A binder for this site had to satisfy two kinds of chemistry at once: oily and aromatic side chains, which favor burial, and charged ones, which are costly to take out of water without a partner. The target was a HEAT repeat domain-containing protein from Rickettsia asembonensis, and the binder was a nanobody. All structures and binding outcomes here were computed; none was measured.

The target sequence was MIMSEEEHKNHPDIIDLPEWERTFYYLIYVGRYEDYDYAIDYLTKNLRNPEELIQAGAIEAISLLVNRFYNIKEDLILPLLLKNLKSTNEKILNVTLETLGDIAHYVPRLKRKICLAHYLLKVFQNIL

The starting nanobody was EVQLVESGGGLVQAGGSLRLSCVASGITYKSSFLAWYRQPPGNERDWVATIYSDTISYADSVKGRFTVSRDNAKNTLYLQMNSLEPEDTATYYCWDIRGFIWGQGTLVTVSS

Backbone model:
């Protein structure tokens, strides 16, 4: 009973949704249920996806992953998330801020780094 | 615990309007990915609409007649249904895609 990505995206409950919404569904499934190594690899590949709503789904799924494992590969994940603090896309900015908040909450050793980066980038945005 | 409760269903004449509500507890709607589905009597559930942030998608069968909105302060998702047809008769469900949670449903009957 192992379901592939394609089998998940073709689930009868979601098959009629637009493609990006089915991909979003699978991103959430990955963050909530898949193994850590698979989830980190899959979500990282989508953190810079050019489709903004898929990118948003990947960012949100990181929050779900952190809620399960209380850990992330921060050397890989944090630089990708912190780049989004400069985004002019409000969807991406908002979901990034929420996910960084969850990381800071569930992985307290990263809280100071996250809060400082957020503060500094907020100062830069106000100057520009 | 997440719960979704639909309301606003009832009997309406063809051409009429109804507004359905879905009230959530245990989630915040601001970043939630929510959907409306309907199940006509004796048939499978059909997708009606989805909303994520300010992005809304509609099934072709309801475009121009149905409008989704939400009130984040009330944790409530709305479905405004206009120009109702007998084919819109169904039990309407809201679904939280993020949490994989279905509501109990509210029955809409459109008579000719």
């Amino acid at each position: 009973m192992i379901m592939s990505e394609e089998e998940h995206k073709n689930h009868p409950d979601i098959i009629d949704l637009p493609e990006w919404e089915r991909t979003f569904y699978y991103l959430i499934y990955v963050g909530r249920y898949e193994d850590y190594d698979y989830a980190i690899d899959y979500l990282t590949k989508n953190l810079r996806n050019p489709e903004e709503l898929i990118q948003a789904g990947a960012i949100e799924a990181i929050s779900l992953l952190v809620n399960r494992f209380y850990n992330i590969k921060e050397d890989l994940i944090l630089p990708l998330l912190l780049k989004n603090l400069k985004s002019t896309n409000e969807k991406i900015l908002n979901v990034t801020l929420e996910t960084l908040g969850d990381i800071a909450h569930y992985v307290p050793r990263l809280k100071r780094k996250i809060c400082l980066a957020h503060y500094l980038l907020k100062v830069f945005q106000n100057i520009l | 615990e997440v719960q979704l409760v639909e309301s606003g269903g009832g009997l309406v004449q063809a051409g009429g309007s109804l507004r359905l509500s879905c009230v959530a507890s245990g989630i915040t709607y601001k970043s939630s990915f929510l959907a409306w589905y309907r199940q006509p009597p004796g048939n499978e559930r059909d997708w009606v609409a989805t909303i994520y942030s300010d992005t809304i998608s509609y099934a072709d069968s309801v475009k121009g007649r149905f409008t989704v909105s939400r009130d984040n302060a009330k944790n409530t998702l709305y479905l405004q249904m206009n120009s109702l047809e007998p084919e819109d008769t169904a039990t309407y469900y809201c679904w939280d895609i993020r949490g994989f949670i279905w509501g109990q449903g509210t029955l809409v009957t459109v008579s000719s």

Numbering ran sequentially along each chain, not by an antibody scheme. Replaced residues always belonged to the binder, and the residues they touched to the target.

Round 1 changed glycine 99 to histidine in CDR3, where glycine grazed the target's Arg32. Put simply, the replacement was predicted to make the binder stick much more tightly, and it entered the running best. Histidine also only grazed Arg32, so contacts did not explain the gain; it may have restrained a flexible loop.

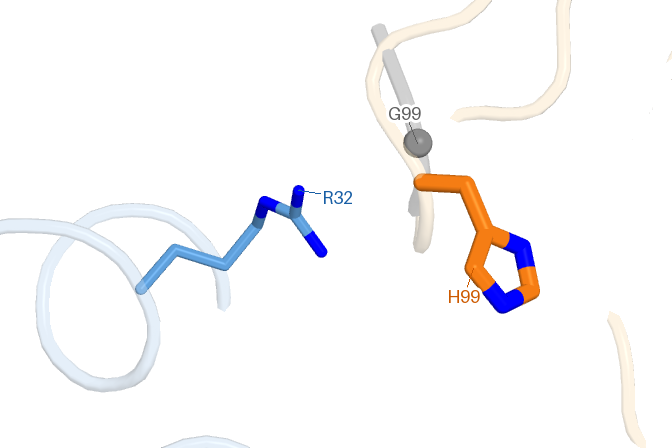
Glycine 99 to histidine beside target Arg32, with the old side chain gray, the new one orange and target residues blue. Dashes in these pictures mark polar contacts in a single prediction; only those that persist from model to model count as bonds in the text.

Round 2 changed tyrosine 52 to leucine and serine 53 to aspartate in CDR2, and isoleucine 97 to proline. Tyr52 lay against the target's Phe24, Leu53 and Ala56 and hydrogen-bonded to Glu60; Ser53 touched Lys91, and Ile97 touched Tyr25. Introduced together, these were a large setback for predicted binding. No reliable complex emerged, though leucine's lack of both ring and hydroxyl was a plausible cause.

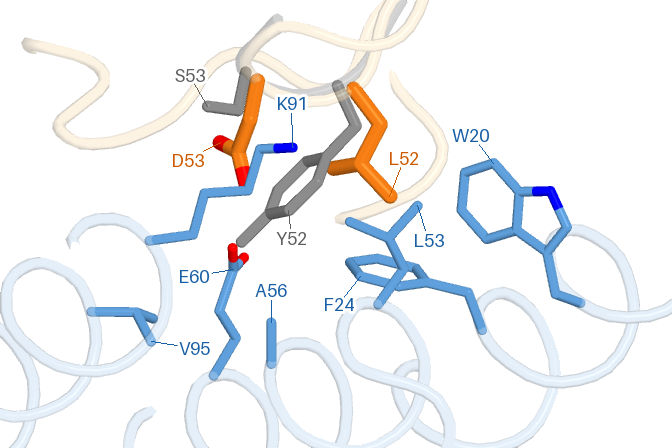
Tyrosine 52 to leucine and serine 53 to aspartate, overlaid on the earlier pose near target Phe24, Glu60 and Lys91.

Round 3 changed lysine 30 to leucine, tyrosine 52 to phenylalanine and threonine 55 to arginine. Lys30, in CDR1, had no steady partner, Tyr52 reached Glu60, and Thr55 touched Trp20 and Leu53 and hydrogen-bonded to Lys91. Binding was expected to fall far below the running best. The placement was uncertain; phenylalanine could not hydrogen-bond to Glu60, and arginine might have repelled Lys91.

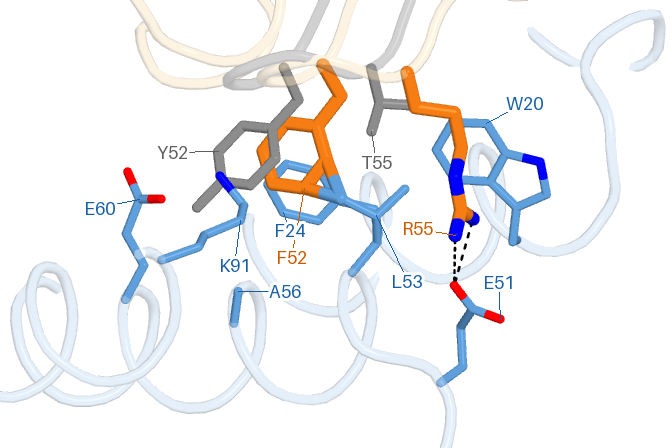
Tyrosine 52 to phenylalanine and threonine 55 to arginine near target Leu53, Glu60 and Lys91.

Round 4 changed phenylalanine 33 to leucine, tyrosine 52 to arginine and serine 53 to proline. Both rings met the target's Phe24, Phe33 also touched Glu21, and Ser53 adjoined Lys91. In summary, the prediction was a large setback. The model found no dependable arrangement, perhaps because Phe24 had lost its aromatic partners.

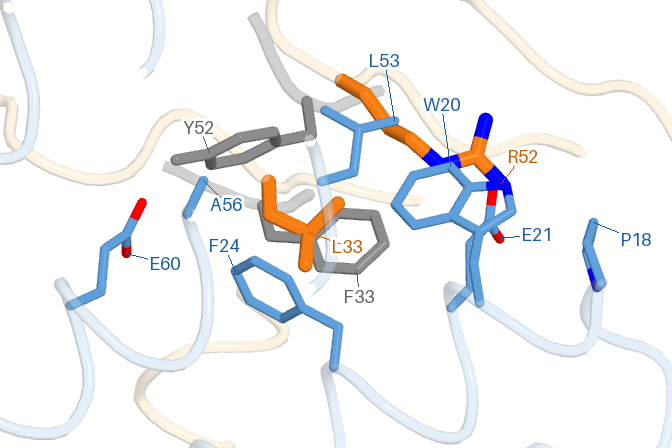
Tyrosine 52 to arginine and phenylalanine 33 to leucine, overlaid on the earlier pose around target Glu21 and Phe24.

Round 5 changed lysine 30 to arginine, threonine 50 to asparagine and tryptophan 95 to leucine. Lys30 was unpartnered, Thr50 hydrogen-bonded to Glu21, and Trp95 rested on Ile14 and Tyr25. The binder was predicted to stick less tightly. Arg30 formed salt bridges with Glu60, Glu98 and Asp102, Asn50 kept the bond to Glu21, and Leu95 scarcely reached Tyr25. The binder's Phe33 lost Glu21 and its Phe100 lost Tyr25, so disturbed packing may have outweighed the new charge pairs.

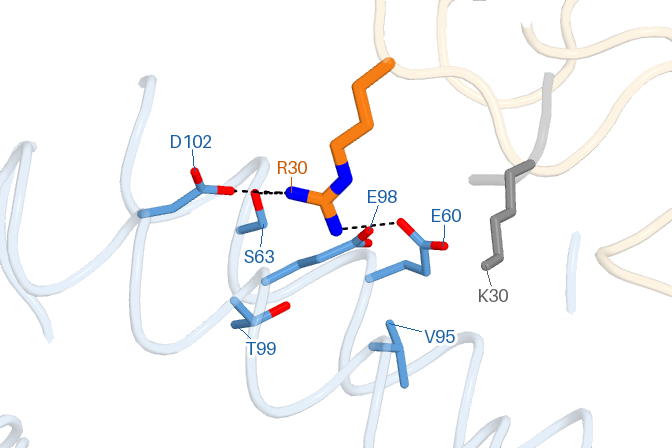
Lysine 30 to arginine near target Glu60, Glu98 and Asp102, with the old binder overlaid on the new pose.

Round 6 changed phenylalanine 33 to tyrosine, tyrosine 52 to threonine and threonine 55 to isoleucine. The old rings flanked Phe24, and Thr55 bonded to Lys91. These replacements were a severe setback for modelled binding. No trustworthy pose resulted; threonine was probably too short to span the surface that Tyr52 had covered.

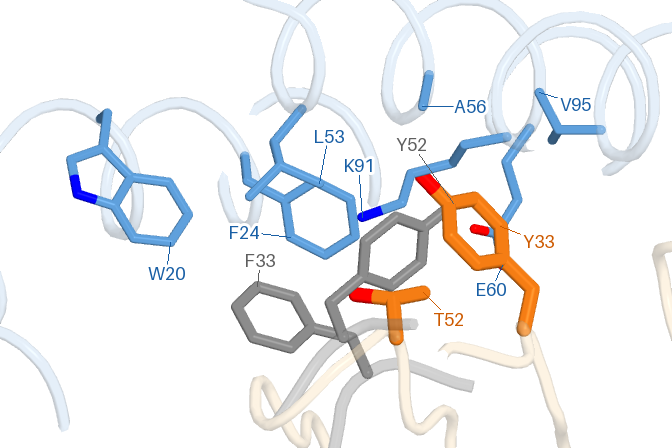
Tyrosine 52 to threonine and phenylalanine 33 to tyrosine near target Trp20, Phe24 and Glu60.

Round 7 changed serine 31 to aspartate and threonine 50 to arginine. Their hydroxyls had bonded to Glu98 and Glu21, respectively. Binding was expected to drop sharply relative to the running best. The complex was poorly defined. Aspartate might have repelled Glu98, and arginine, despite its complementary charge, might have been too bulky beside Glu21.

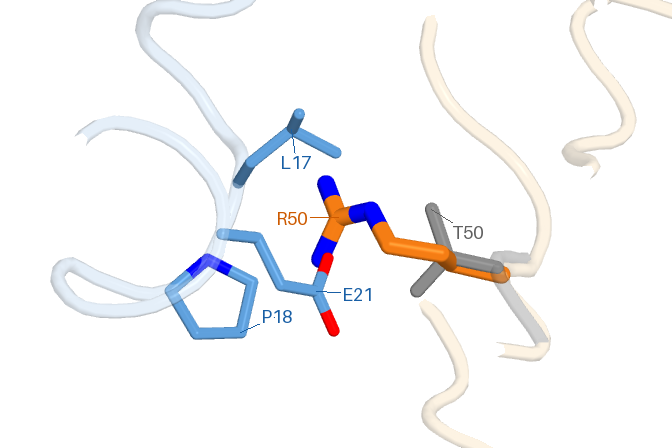
Threonine 50 to arginine, overlaid on the earlier pose beside target Leu17, Pro18 and Glu21.

Round 8 changed serine 31 to asparagine and threonine 55 to alanine. Ser31 bonded to Glu98, while Thr55 touched Trp20, Leu53 and Lys91. The computed verdict was a large setback. There was no reliable structure to explain it, although alanine would offer less surface to the target's Leu53.

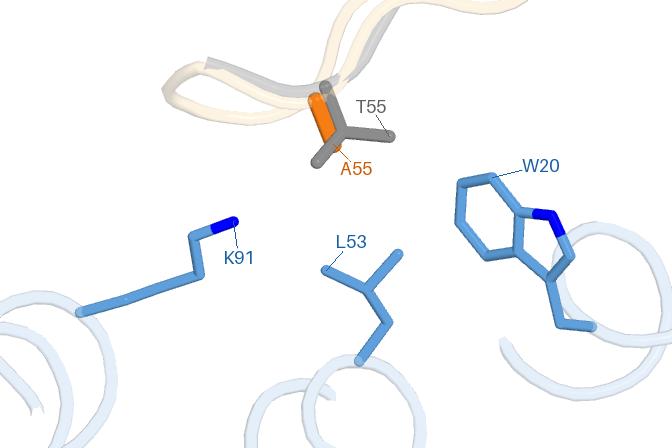
Threonine 55 to alanine near target Trp20, Leu53 and Lys91.

Round 9 changed phenylalanine 33 to arginine, serine 57 to lysine and phenylalanine 100 to tyrosine. Phe33 touched Glu21 and Phe24, Ser57 hydrogen-bonded to Glu21, and Phe100 lay among the target's Tyr25, Ile28, Tyr29, Arg32 and Tyr33. The variant was predicted to stick far less tightly. It could not be placed with confidence, possibly because long, charged side chains crowded Glu21.

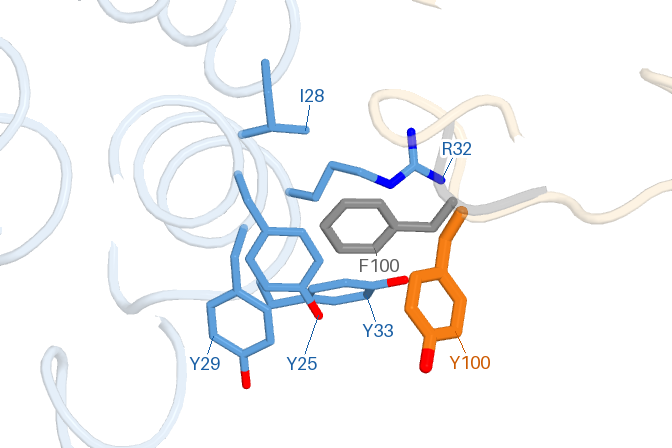
Phenylalanine 100 to tyrosine, overlaid on the earlier pose near target Tyr25, Arg32 and Tyr33.

Round 10 changed tyrosine 29 to arginine and serine 53 to phenylalanine. The binder's Tyr29 had no lasting contact, and Ser53 touched Lys91. The pair was an improvement for predicted binding and was carried forward. Arg29 formed salt bridges with Glu98 and Asp102 and hydrogen-bonded to Thr99, while Phe53 covered Lys91, Asn94 and Val95. The backbone of binder residues 30 and 31 also bonded to Glu98, though Thr55 lost its bond to Lys91. Charge pairing and extra buried surface could both have contributed.

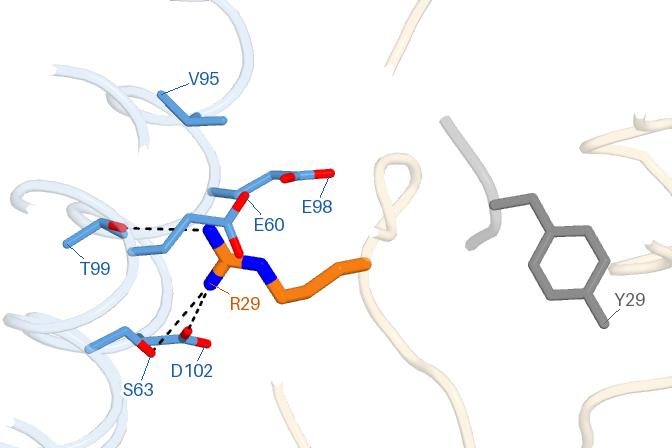
Tyrosine 29 to arginine near target Glu98, Thr99 and Asp102, with the old binder overlaid on the new pose.

Round 11 changed phenylalanine 33 to tyrosine and phenylalanine 100 to isoleucine. Phe33 sat against Trp20, Glu21 and Phe24, and Phe100 on the patch around Tyr25. Binding was expected to decrease greatly. The new tyrosine hydrogen-bonded to Glu21 and Tyr25 but left Trp20, and Ile100 retained only the target's Arg32 and Tyr33. Binder residues 30 and 31 lost their bonds to Glu98, suggesting that CDR1 had shifted.

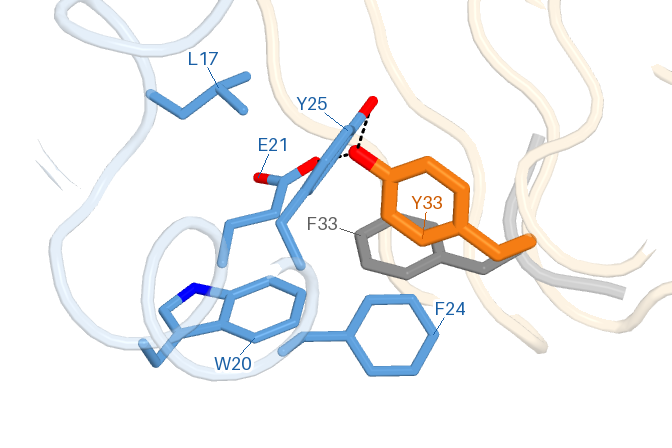
Phenylalanine 33 to tyrosine near target Glu21, Phe24 and Tyr25.

Round 12 changed serine 31 to glutamate and threonine 50 to glycine, which had bonded to Glu98 and Glu21, respectively. The prediction amounted to a setback. Neither new residue held a steady contact. Glutamate probably suited its acidic surroundings poorly, and glycine had no side chain to offer Glu21.

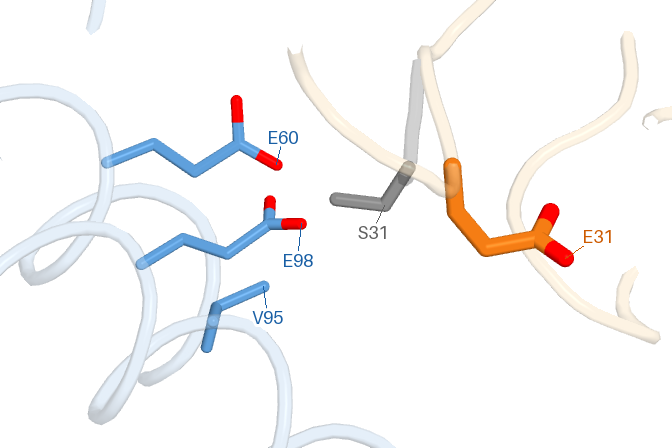
Serine 31 to glutamate near target Glu60, Val95 and Glu98.

Round 13 changed only phenylalanine 33 to proline, at the position facing Trp20, Glu21 and Phe24. The binder was predicted to hold much less tightly. Proline touched only Phe24, and the binder's Tyr37 lost Asp13 while Tyr52 no longer pressed against Glu60. This isolated replacement suggested that Phe33 helped seat the wider interface, although proline might also have distorted the backbone.

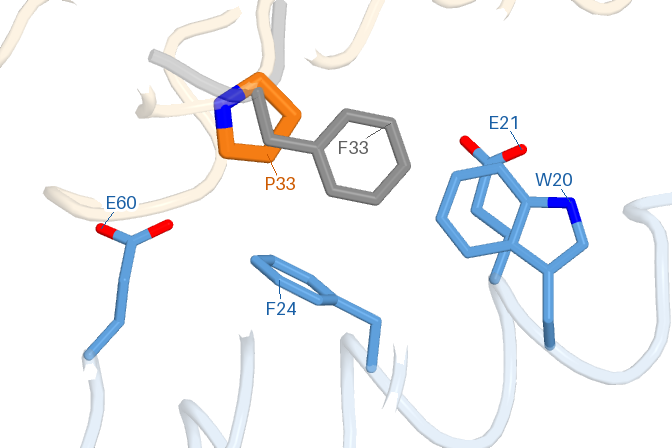
Phenylalanine 33 to proline near target Trp20, Glu21 and Phe24.

Round 14 changed phenylalanine 33 to tyrosine and isoleucine 97 to tyrosine. Phe33 adjoined Trp20, Glu21 and Phe24, and Ile97 touched Tyr25. Together they were a major setback for computed binding. No credible pose was found, but tyrosine at 33 had again accompanied a loss, hinting that its hydroxyl fitted poorly.

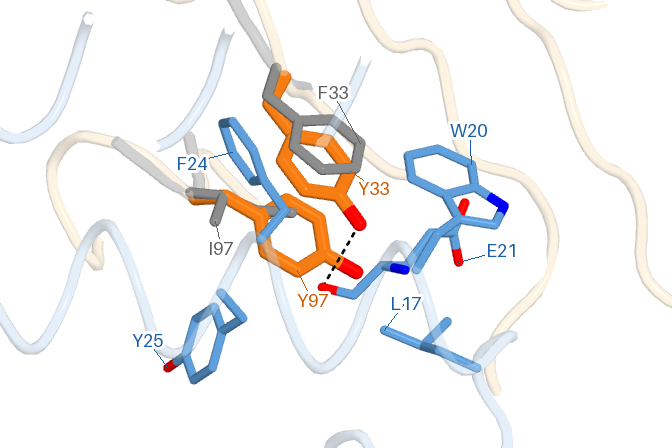
Phenylalanine 33 to tyrosine and isoleucine 97 to tyrosine near target Leu17, Phe24 and Tyr25.

Round 15 changed threonine 50 to histidine and tyrosine 52 to lysine. Thr50 bonded to Glu21, and Tyr52 stretched from Trp20 to Glu60. Binding was expected to fall well below the running best. The pose was unresolved; lysine could in principle pair with Glu60, but probably could not replace a flat ring against Phe24.

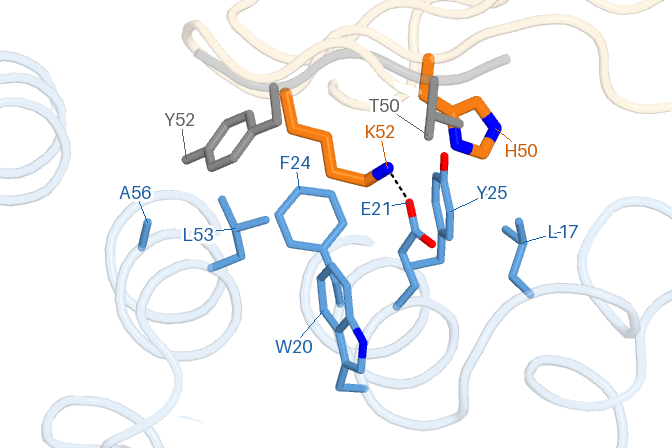
Tyrosine 52 to lysine and threonine 50 to histidine near target Glu21, Phe24 and Leu53.

Round 16 changed threonine 50 to valine, phenylalanine 53 to valine and phenylalanine 100 to tyrosine. These had contacted Glu21, the Lys91 patch and the Tyr25 patch, respectively. In sum, a large setback was predicted. Without a dependable structure the cause stayed open, though valine lacked both threonine's hydroxyl and phenylalanine's reach.

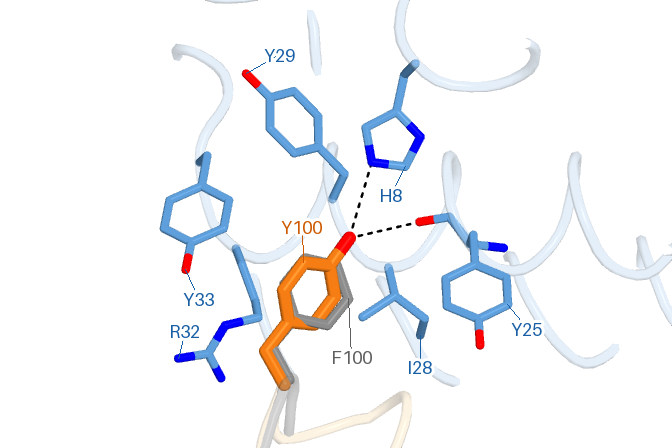
Phenylalanine 100 to tyrosine near target Tyr25, Ile28 and Tyr33.

Round 17 changed tyrosine 52 to arginine and tryptophan 95 to tyrosine. Tyr52 covered Phe24 and its neighbors and bonded to Glu60, while Trp95 touched Ile14 and Tyr25. The variant was predicted to stick far more weakly. It gave no reliable complex, like every variant lacking Tyr52, suggesting that ring and hydroxyl both mattered.

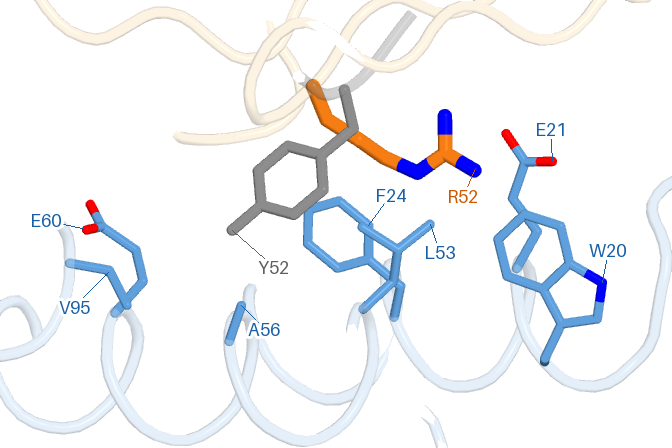
Tyrosine 52 to arginine near target Phe24, Ala56 and Glu60.

Round 18 changed serine 31 to tyrosine, threonine 55 to serine and isoleucine 97 to arginine, which had contacted Glu98, Leu53 and Tyr25, respectively. These were a large setback for predicted binding. Tyr31 touched Asn94 instead, Ser55 only brushed Leu53, and Arg97 kept Tyr25 while bonding to the Glu21 backbone. The binder's Arg98 lost its bond to the Glu60 backbone. Burying arginine's charge may have been costly.

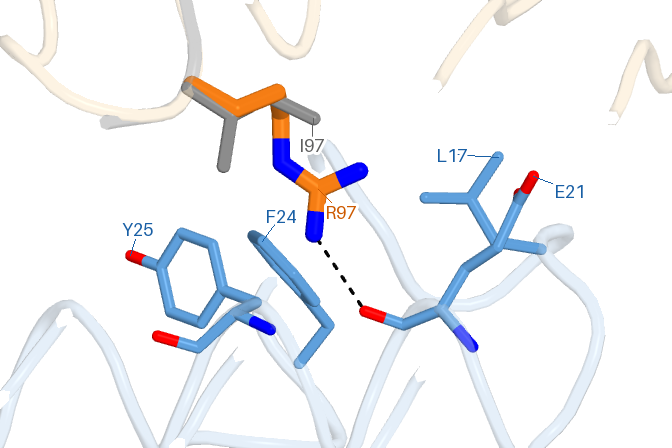
Isoleucine 97 to arginine near target Leu17, Glu21 and Tyr25.

Round 19 changed serine 31 to histidine, isoleucine 97 to phenylalanine and phenylalanine 100 to glutamate. Ser31 bonded to Glu98, Ile97 touched Tyr25, and Phe100 spread from the target's Tyr25 to Tyr33. Binding was expected to increase, and the variant became the running best. Phe97 reached Leu17 as well as Tyr25, and Glu100 hydrogen-bonded to the target's Tyr25 and Tyr33. His31 merely grazed Glu60, and the binder's Trp95 lost Ile14 and Tyr25. The new packing and hydrogen bonds probably outweighed the losses, but no single replacement could be credited.

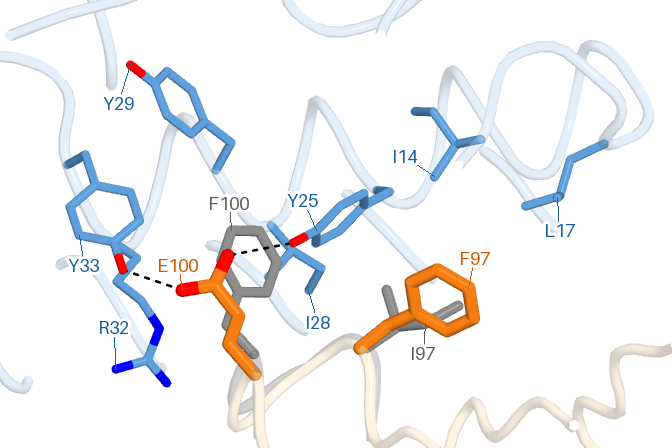
Phenylalanine 100 to glutamate and isoleucine 97 to phenylalanine near target Leu17, Tyr25 and Tyr33.

The overall best design thus carried Arg29, His31, Phe53, Phe97, His99 and Glu100. It was predicted to bind far better than the starting nanobody, with a confidently modelled interface.

Its sequence was EVQLVESGGGLVQAGGSLRLSCVASGITRKHSFLAWYRQPPGNERDWVATIYFDTISYADSVKGRFTVSRDNAKNTLYLQMNSLEPEDTATYYCWDFRHEIWGQGTLVTVSS

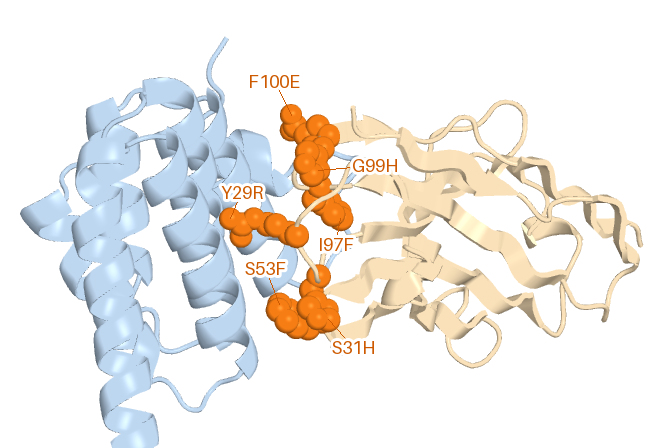
The whole final complex, with the target pale blue, the binder pale orange and side chains differing from the start as orange spheres.

For this target, the predictions favored an aromatic core: binder Phe33 and Tyr52 against target Phe24, with the tyrosine hydroxyl reaching Glu60. Around it they favored small hydroxyl-bearing residues, binder Thr50 and Ser57 at Glu21 and Thr55 beside Leu53, and phenylalanines at 53 and 97 over the Val95 and Leu17 patches. Binder Arg29 and Arg98 paired with the acidic Glu98, Asp102 and Glu60, Asp54 paired with Lys91, and Glu100 accepted hydrogen bonds from the target's tyrosines. The framework's Tyr37, Arg45 and Trp47 held the target loop from Asp13 to Pro18. Histidine was preferred to glycine at binder position 99, for reasons the contacts did not reveal.

The predictions argued against replacing binder Phe33 or Tyr52, even conservatively, and against long, charged side chains crowding Glu21 or acids at binder position 31, near Glu98. Most of that evidence came from combined replacements, so it applied more firmly to the combinations than to any one residue.